The target is a bacterial steroid delta-isomerase.

Target sequence: MTDGASQGAMKAALQAYVDGINRGDAQAVIALFADDAVIEDPVGTPPKRGREIIDWFHQAVAMGAHLVPIGPPRGSHGNAAALAFIVTTDWEGERTSIHSLDTCLFDGMGKIVELKG

Starting nanobody (VHH), numbered sequentially along the chain: ELQLVESGGGLVQAGGSLTVSCAASGRTFSTFNMGWSRQAPGKERELVAVILIGGDTKYADTVKGRFTISRDNAKNTLYLQMNSLKPEDTAMYYCAALDKYFFSAFYWGQGTQVTVSG

A model of the two together, with the target as the first chain:
Amino acid sequence: MTDGASQGAMKAALQAYVDGINRGDAQAVIALFADDAVIEDPVGTPPKRGREIIDWFHQAVAMGAHLVPIGPPRGSHGNAAALAFIVTTDWEGERTSIHSLDTCLFDGMGKIVELKG
Amino acid sequence: ELQLVESGGGLVQAGGSLTVSCAASGRTFSTFNMGWSRQAPGKERELVAVILIGGDTKYADTVKGRFTISRDNAKNTLYLQMNSLKPEDTAMYYCAALDKYFFSAFYWGQGTQVTVSG
């Protein structure tokens, strides 16, 4: 088998992404990413790299972001997987909900090299 | 890149009203959650109003009932109607495109000054 990350491994990583955000563990989420990973979220905005990715997840956790999956992670026969979810936050005593679809590409070590939302 | 240019600021007496506007160019405005932030001298920047892609609006407690955010996607323009203005509303007002996780901005305008006297 010369394939990169398996569908099962990619789906597990996306589940770990959700679980890490929801338990407030920014380091666990950051660890899912390759060192040279790129995050473009939303699509069409300047991509985040390195320290920008680290800071982004620490801020998301600090603000208490909560992810509610819409269905299970979806895999592919290649190195791509996706997850749909709702991001909820409480701001000024009111709950907000934002729908998101993230697509991820994985390297041969099972790390996320690209996330687009 | 999304480019944002605010306008409509000025000097207004306490109790008065003012509308500030934000013209967007470069990318499709309708694909962003948008907001207004303000920064008074010596204070941290404060997000005061948000309008989500779906049209839902939210407000900081300090401006609820007095401020109304709206958007016109056909004109790529964001608005903030400010009523019953108070001296503590004096600030530079910034239009912002907001992040889904924590309402922080990834695009900002240059700001428009609102000064409330009295």
């Amino acid at each position: 088998m010369t394939d990169g990350a398996s569908q099962g491994a990619m789906k597990a990583a996306l589940q770990a992404y959700v679980d890490g955000i929801n338990r407030g563990d920014a380091q666990a989420v950051i660890a899912l990413f390759a060192d040279d990973a790129v995050i473009e979220d939303p699509v069409g905005t300047p991509p985040k790299r390195g320290r920008e990715i680290i800071d982004w997840f620490h801020q998301a956790v600090a603000m208490g972001a909560h992810l509610v999956p819409i269905g299970p992670p979806r895999g592919s026969h290649g190195n791509a997987a996706a997850l749909a979810f709702i991001v909820t936050t409480d701001w000024e005593g009111e709950r907000t909900s934002i729908h998101s679809l993230d697509t991820c590409l994985f390297d041969g070590m099972g790390k996320i090299v690209e996330l687009k939302g | 890149e999304l480019q944002l240019v605010e306008s409509g600021g000025g000097l207004v007496q306490a109790g008065g009203s003012l509308t500030v506007s934000c013209a967007a160019s470069g990318r499709t405005f309708s694909t962003f959650n948008m907001g207004w932030s303000r920064q008074a001298p010596g204070k941290e920047r404060e997000l005061v109003a948000v309008i989500l892609i779906g049209g839902d609006t939210k407000y900081a407690d300090t401006v609820k009932g007095r401020f109304t955010i709206s958007r016109d996607n056909a004109k790529n323009t964001l608005y903030l109607q400010m009523n019953s203005l108070k001296p503590e509303d004096t600030a530079m007002y910034y239009c912002a495109a907001l992040d889904k996780y924590f309402f922080s901005a990834f695009y900002w305008g240059q700001g428009t000054q609102v000064t409330v006297s009295g």

All structures and effects on binding described here are computed rather than measured.

## Design 1: D99L

The binder's D99, in CDR3, lies against target W56 and hydrogen-bonds to it. Replacing it with leucine is expected to hurt. No reliable bound arrangement emerges, perhaps because leucine cannot accept that hydrogen bond. The starting nanobody remains the incumbent, the best design so far.

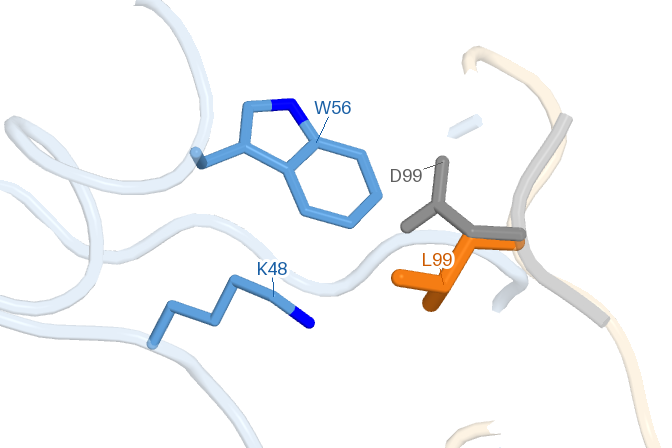
D99L near target K48 and W56, with the old side chain gray, the new one orange and target residues blue. Only one of the repeated predictions is pictured each time, with dashes for its possible hydrogen bonds; the description keeps to bonds found in a majority of the models.

## Design 2: F106Q

F106, also in CDR3, rests on target loop residues P42 and T45. With glutamine there, predicted binding is essentially unchanged, and the incumbent stays. Q106 only grazes target D41, P42 and K48, suggesting that the ring's packing is dispensable.

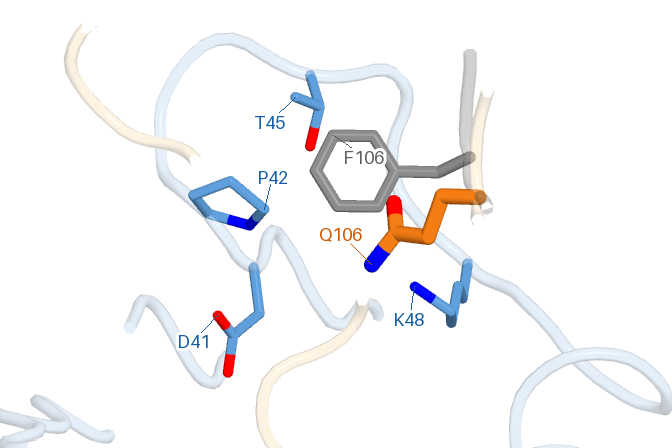
F106Q beside target D41, P42, T45 and K48.

## Design 3: F103L

In CDR3, F103 sits against target W91 and T96. Leucine brings a large predicted gain, and this design becomes the incumbent.

L103 lies on a different surface, the target's helical Q59 and M63, while binder F102 picks up target W91. Binder A105 and F106 gain contacts with target T45 and P46, respectively, although binder R27 lets go of target G44. The smaller side chain probably lets CDR3 settle differently, with leucine along the helix and the neighboring ring against the tryptophan.

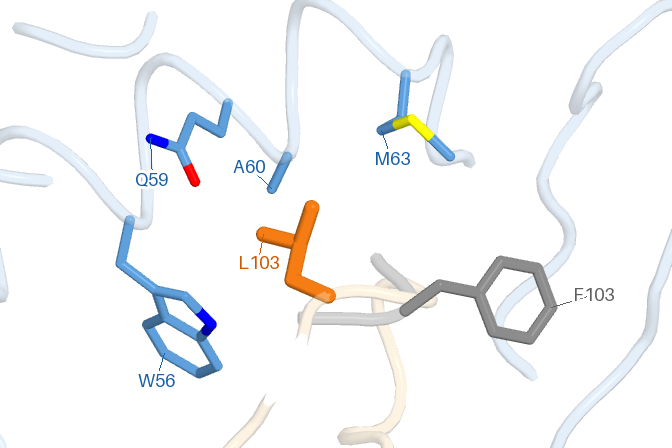
F103L with target W56, Q59, A60 and M63, the old binder laid onto the new pose.

## Design 4: K100R

CDR3's K100 forms salt bridges with target D41 and D102 and lies against target F85, V87 and S100. The arginine version comes out far behind in the prediction. R100 keeps the salt bridges, but it leaves target V87, and binder F102 loses target W91. Charge alone seems insufficient: the broader guanidinium group may fit only by displacing the rest of the loop.

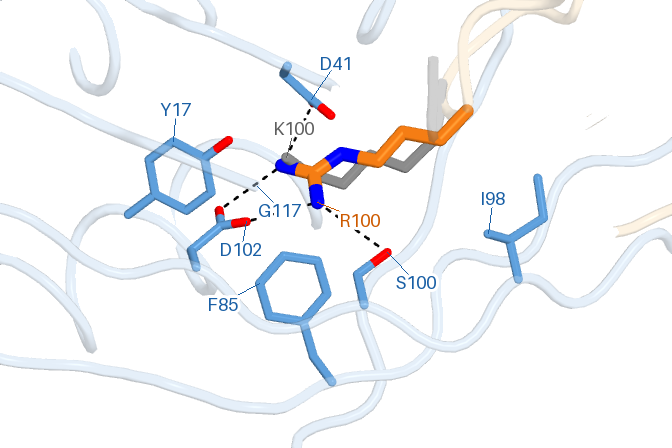
K100R among target D41, F85, I98, S100 and D102.

## Design 5: K100L

The same lysine, paired with target D41 and D102, now becomes leucine. The predicted loss is large, and the complex cannot be modelled with confidence. Leucine might suit nearby target F85 and V87, but it would leave the acidic residues without their positive partner.

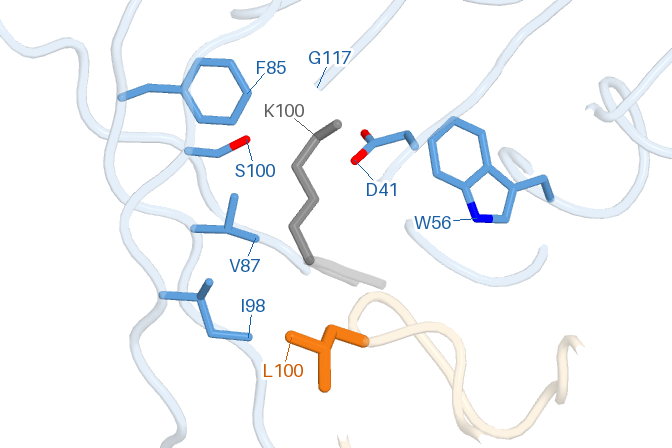
K100L with target D41, W56, F85, V87 and S100.

## Design 6: Y59I/K100L

This design again removes the salt-bridging lysine and also changes CDR2's Y59, which brushes target W91, E92 and E94. Predicted binding is sharply reduced, with no dependable placement of the binder. K100L did the same alone, so the pair says little about Y59I.

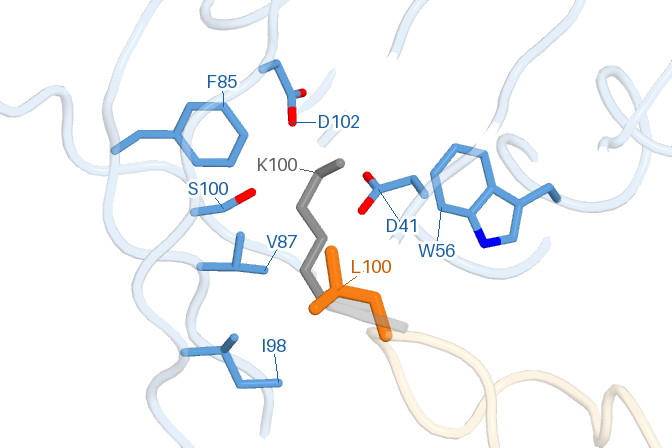
K100L, one mutation of the pair, near target D41, F85, V87 and D102.

## Design 7: F29L

F29, in CDR1, makes no consistent contact with the target. Leucine here is expected to help, and the incumbent now carries F29L/F103L.

L29 has no stable target contact either. Elsewhere, binder F102 gains target I98, and both F102 and L103 leave target M63. The effect may be indirect, through the way CDR1 supports neighboring loops, but the contacts do not establish a cause.

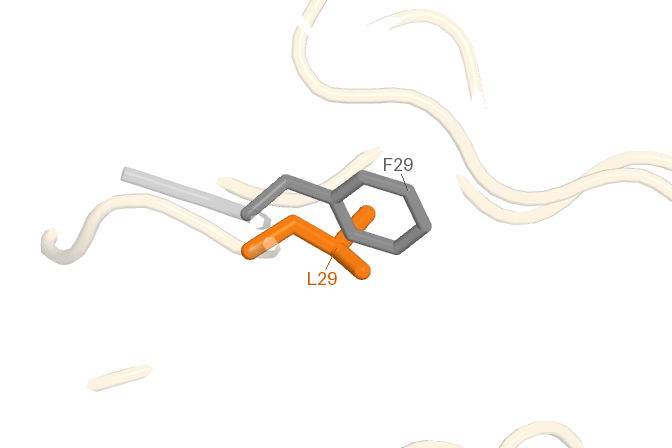
F29L, with no target residue close enough to draw.

## Design 8: F106D

In the incumbent, F106 leans on target P46. Aspartate gives a predicted loss and is not kept. D106 only skims target K48, while binder Y107 moves onto target P46. Since glutamine was tolerated earlier, the cost may come from introducing a charge in this setting more than from removing the ring.

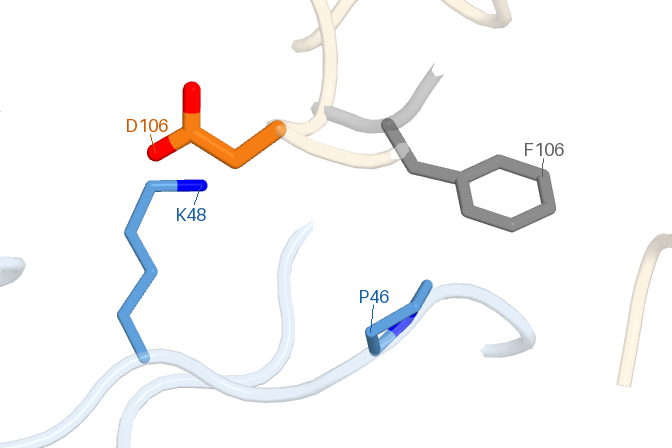
F106D beside target P46 and K48.

## Design 9: L103F

Binder L103, now against target W56, Q59 and A60, reverts to phenylalanine. This design falls far behind in the prediction. F103 returns to target W91 and T96 and also takes I98, exactly the partners that binder F102 loses. The adjacent rings appear to compete for one surface, which supports the reading of design 3.

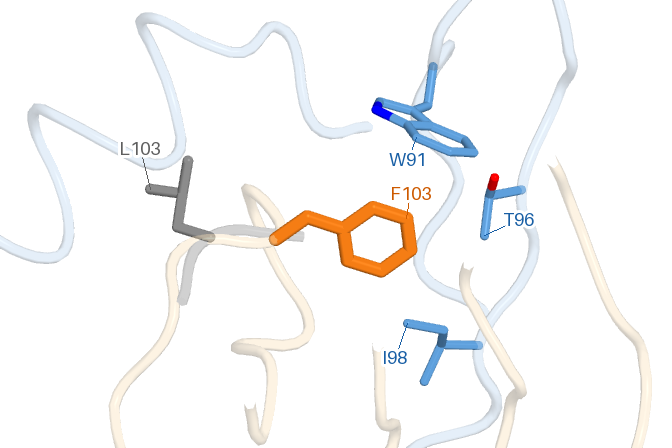
L103F with target W91, T96 and I98, the old binder laid onto the new pose.

## Design 10: K58R/F102P

CDR2's K58 touches target W91 and T96 and forms a salt bridge with E94, while CDR3's F102 covers target W91, T96 and I98. Mutating them together is expected to hurt badly, and no convincing complex results. Proline removes the aromatic ring and constrains the backbone, making it a plausible cause, but neither mutation is tested alone.

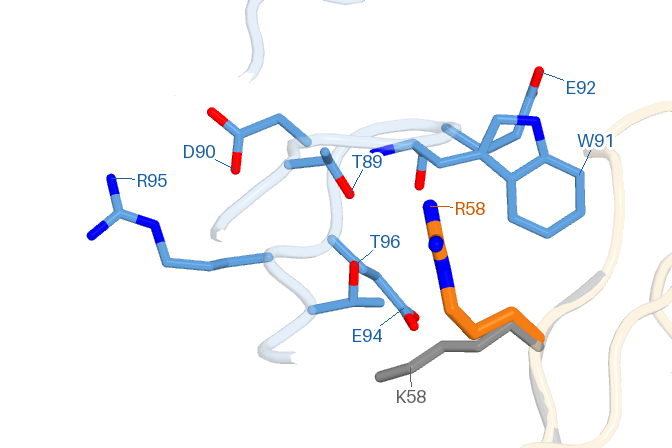
K58R near target W91, E94 and T96, the variant laid onto the earlier design's pose.

## Design 11: I53T

I53 sits in CDR2 without a lasting target contact. Threonine produces a large predicted loss. T53 finds no regular partner either, yet binder F102, A105 and F106 lose target W91, T45 and P46, respectively. Isoleucine may support the nanobody's own loop packing in a way that a smaller, polar residue cannot.

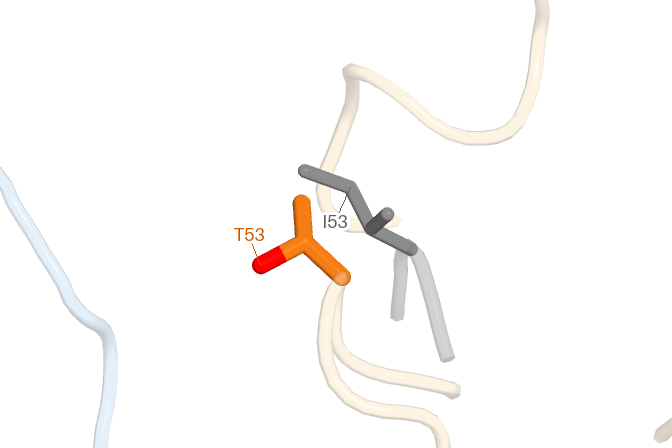
I53T, with no target residue near enough to show.

## Design 12: Y107M

Y107, at the end of CDR3, has no persistent target contact in the incumbent. With methionine, predicted binding is greatly reduced. M107 gains no steady partner, and binder F102 comes away from target W91 and T96. A shift of the loop may be responsible, despite added contacts at binder K100.

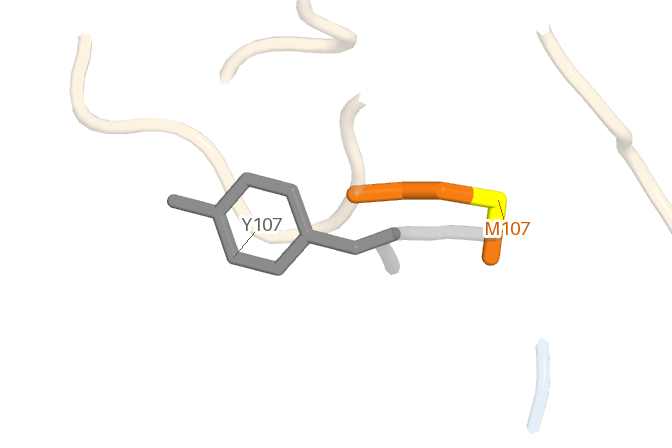
Y107M, with no target residue within drawing range.

## Design 13: F32P/Y101S

CDR1's F32 rests on target P42. CDR3's Y101 hydrogen-bonds to target Y17 and nestles among W56, A60, A65 and V87. The double mutation brings a heavy predicted loss, leaving the binder's position uncertain. Serine is probably too short to fill the tyrosine's site, and proline may distort CDR1, but their effects cannot be separated.

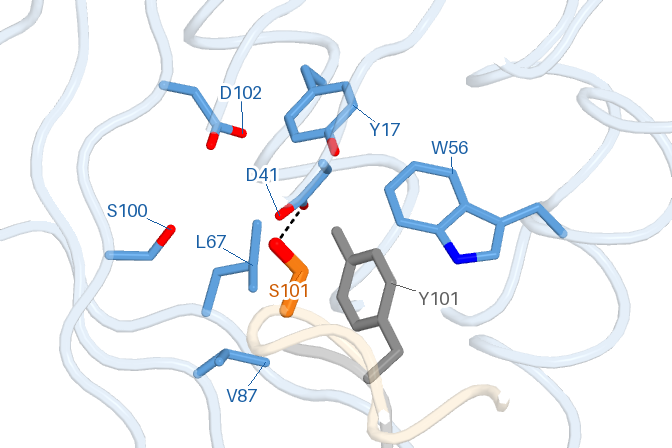
Y101S among target Y17, W56, L67 and V87.

## Design 14: F106D/Y107M

Two earlier mutations are combined, replacing F106, which touches target P46, and Y107, which has no steady partner. The pair comes out ahead in the prediction and joins F29L/F103L in the incumbent.

M107 now lies on target T45 and P46, binder D99 gains target D41, and binder L103 regains target M63. D106 sits near target E52, a normally unfavorable pairing of like charges. Each mutation alone was a predicted loss against the same incumbent, so the benefit belongs to the combination. Removing the ring at 106 may give methionine room to reach the target loop.

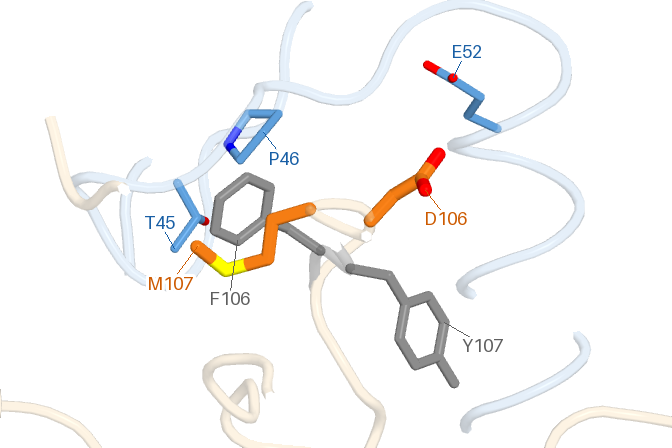
F106D/Y107M with target T45, P46 and E52.

## Design 15: Y59L

Binder Y59 makes only glancing contact with target W91 and E92. Leucine leaves predicted binding about level and is not carried forward. L59 still brushes target W91, while binder K58 loses its salt bridge to target E94. Neither the tyrosine ring nor that bridge appears decisive here.

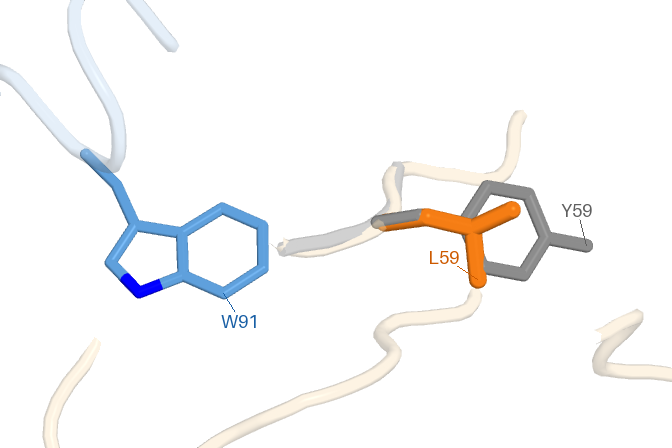
Y59L beside target W91.

## Design 16: D99V

Binder D99 now touches target D41 as well as its hydrogen-bond partner, target W56. Valine is expected to hurt considerably. V99 still lies against W56 but loses the hydrogen bond and the D41 contact. Together with D99L, this suggests that hydrophobic packing cannot replace the polar interaction.

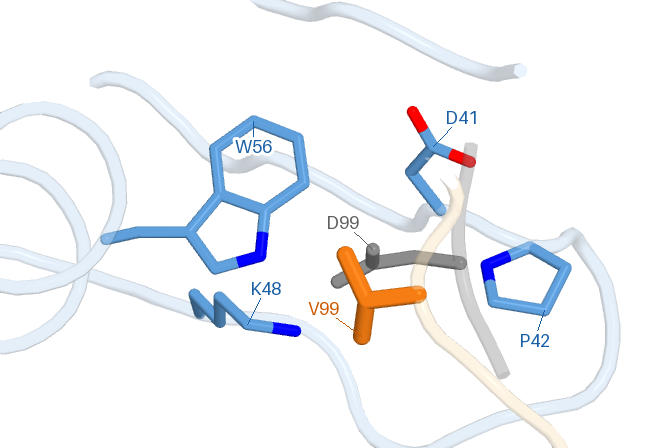
D99V near target D41, P42, K48 and W56.

## Design 17: F102T

Binder F102 spans target W91, T96 and I98. Threonine causes a large predicted loss, so the incumbent stands. T102 turns to target Q59 and M63, which binder L103 loses. A small polar side chain probably cannot cover the strand surface, and it seems to displace its neighbor from the helix too.

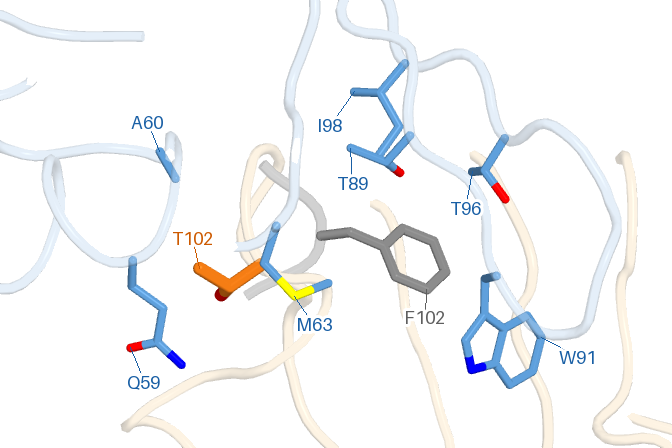
F102T with target Q59, M63, W91, T96 and I98.

## The final design

The best design overall is F29L/F103L/F106D/Y107M. It comes out far ahead of the starting nanobody in the prediction, with a confidently modelled interface.

Final sequence: ELQLVESGGGLVQAGGSLTVSCAASGRTLSTFNMGWSRQAPGKERELVAVILIGGDTKYADTVKGRFTISRDNAKNTLYLQMNSLKPEDTAMYYCAALDKYFLSADMWGQGTQVTVSG

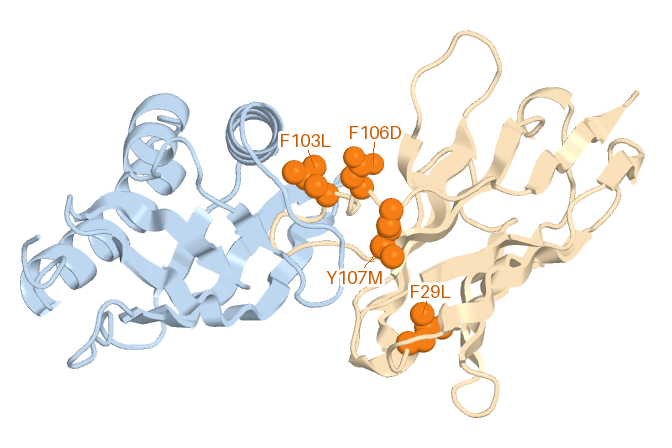
The final complex, with the target pale blue, the binder pale orange and side chains that differ from the start as orange spheres.

## What this target wants from a binder

The predictions favor an interface carried by CDR3 positions 99 to 103. Aspartate at 99 hydrogen-bonds to target W56, and lysine at 100 reaches target D41 and D102. Tyrosine at 101 combines hydrophobic packing with a hydrogen bond to target Y17, though it is never mutated alone. Phenylalanine at 102 covers target W91, T96 and I98, while leucine at 103 takes the target helix at Q59 and M63.

Around this core, binder L47, V50, K58 and A60 surround target W91. Methionine at 107 is favored against target T45 and P46 when paired with aspartate at 106. Away from direct contact, the predictions prefer leucine to phenylalanine at 29 and isoleucine to threonine at 53.

They disfavor aliphatic replacements at 99, arginine or leucine at 100, threonine at 102, a competing phenylalanine at 103, and either F106D or Y107M on its own. Prolines at 32 and 102 are also suspect, although each appears only alongside another mutation.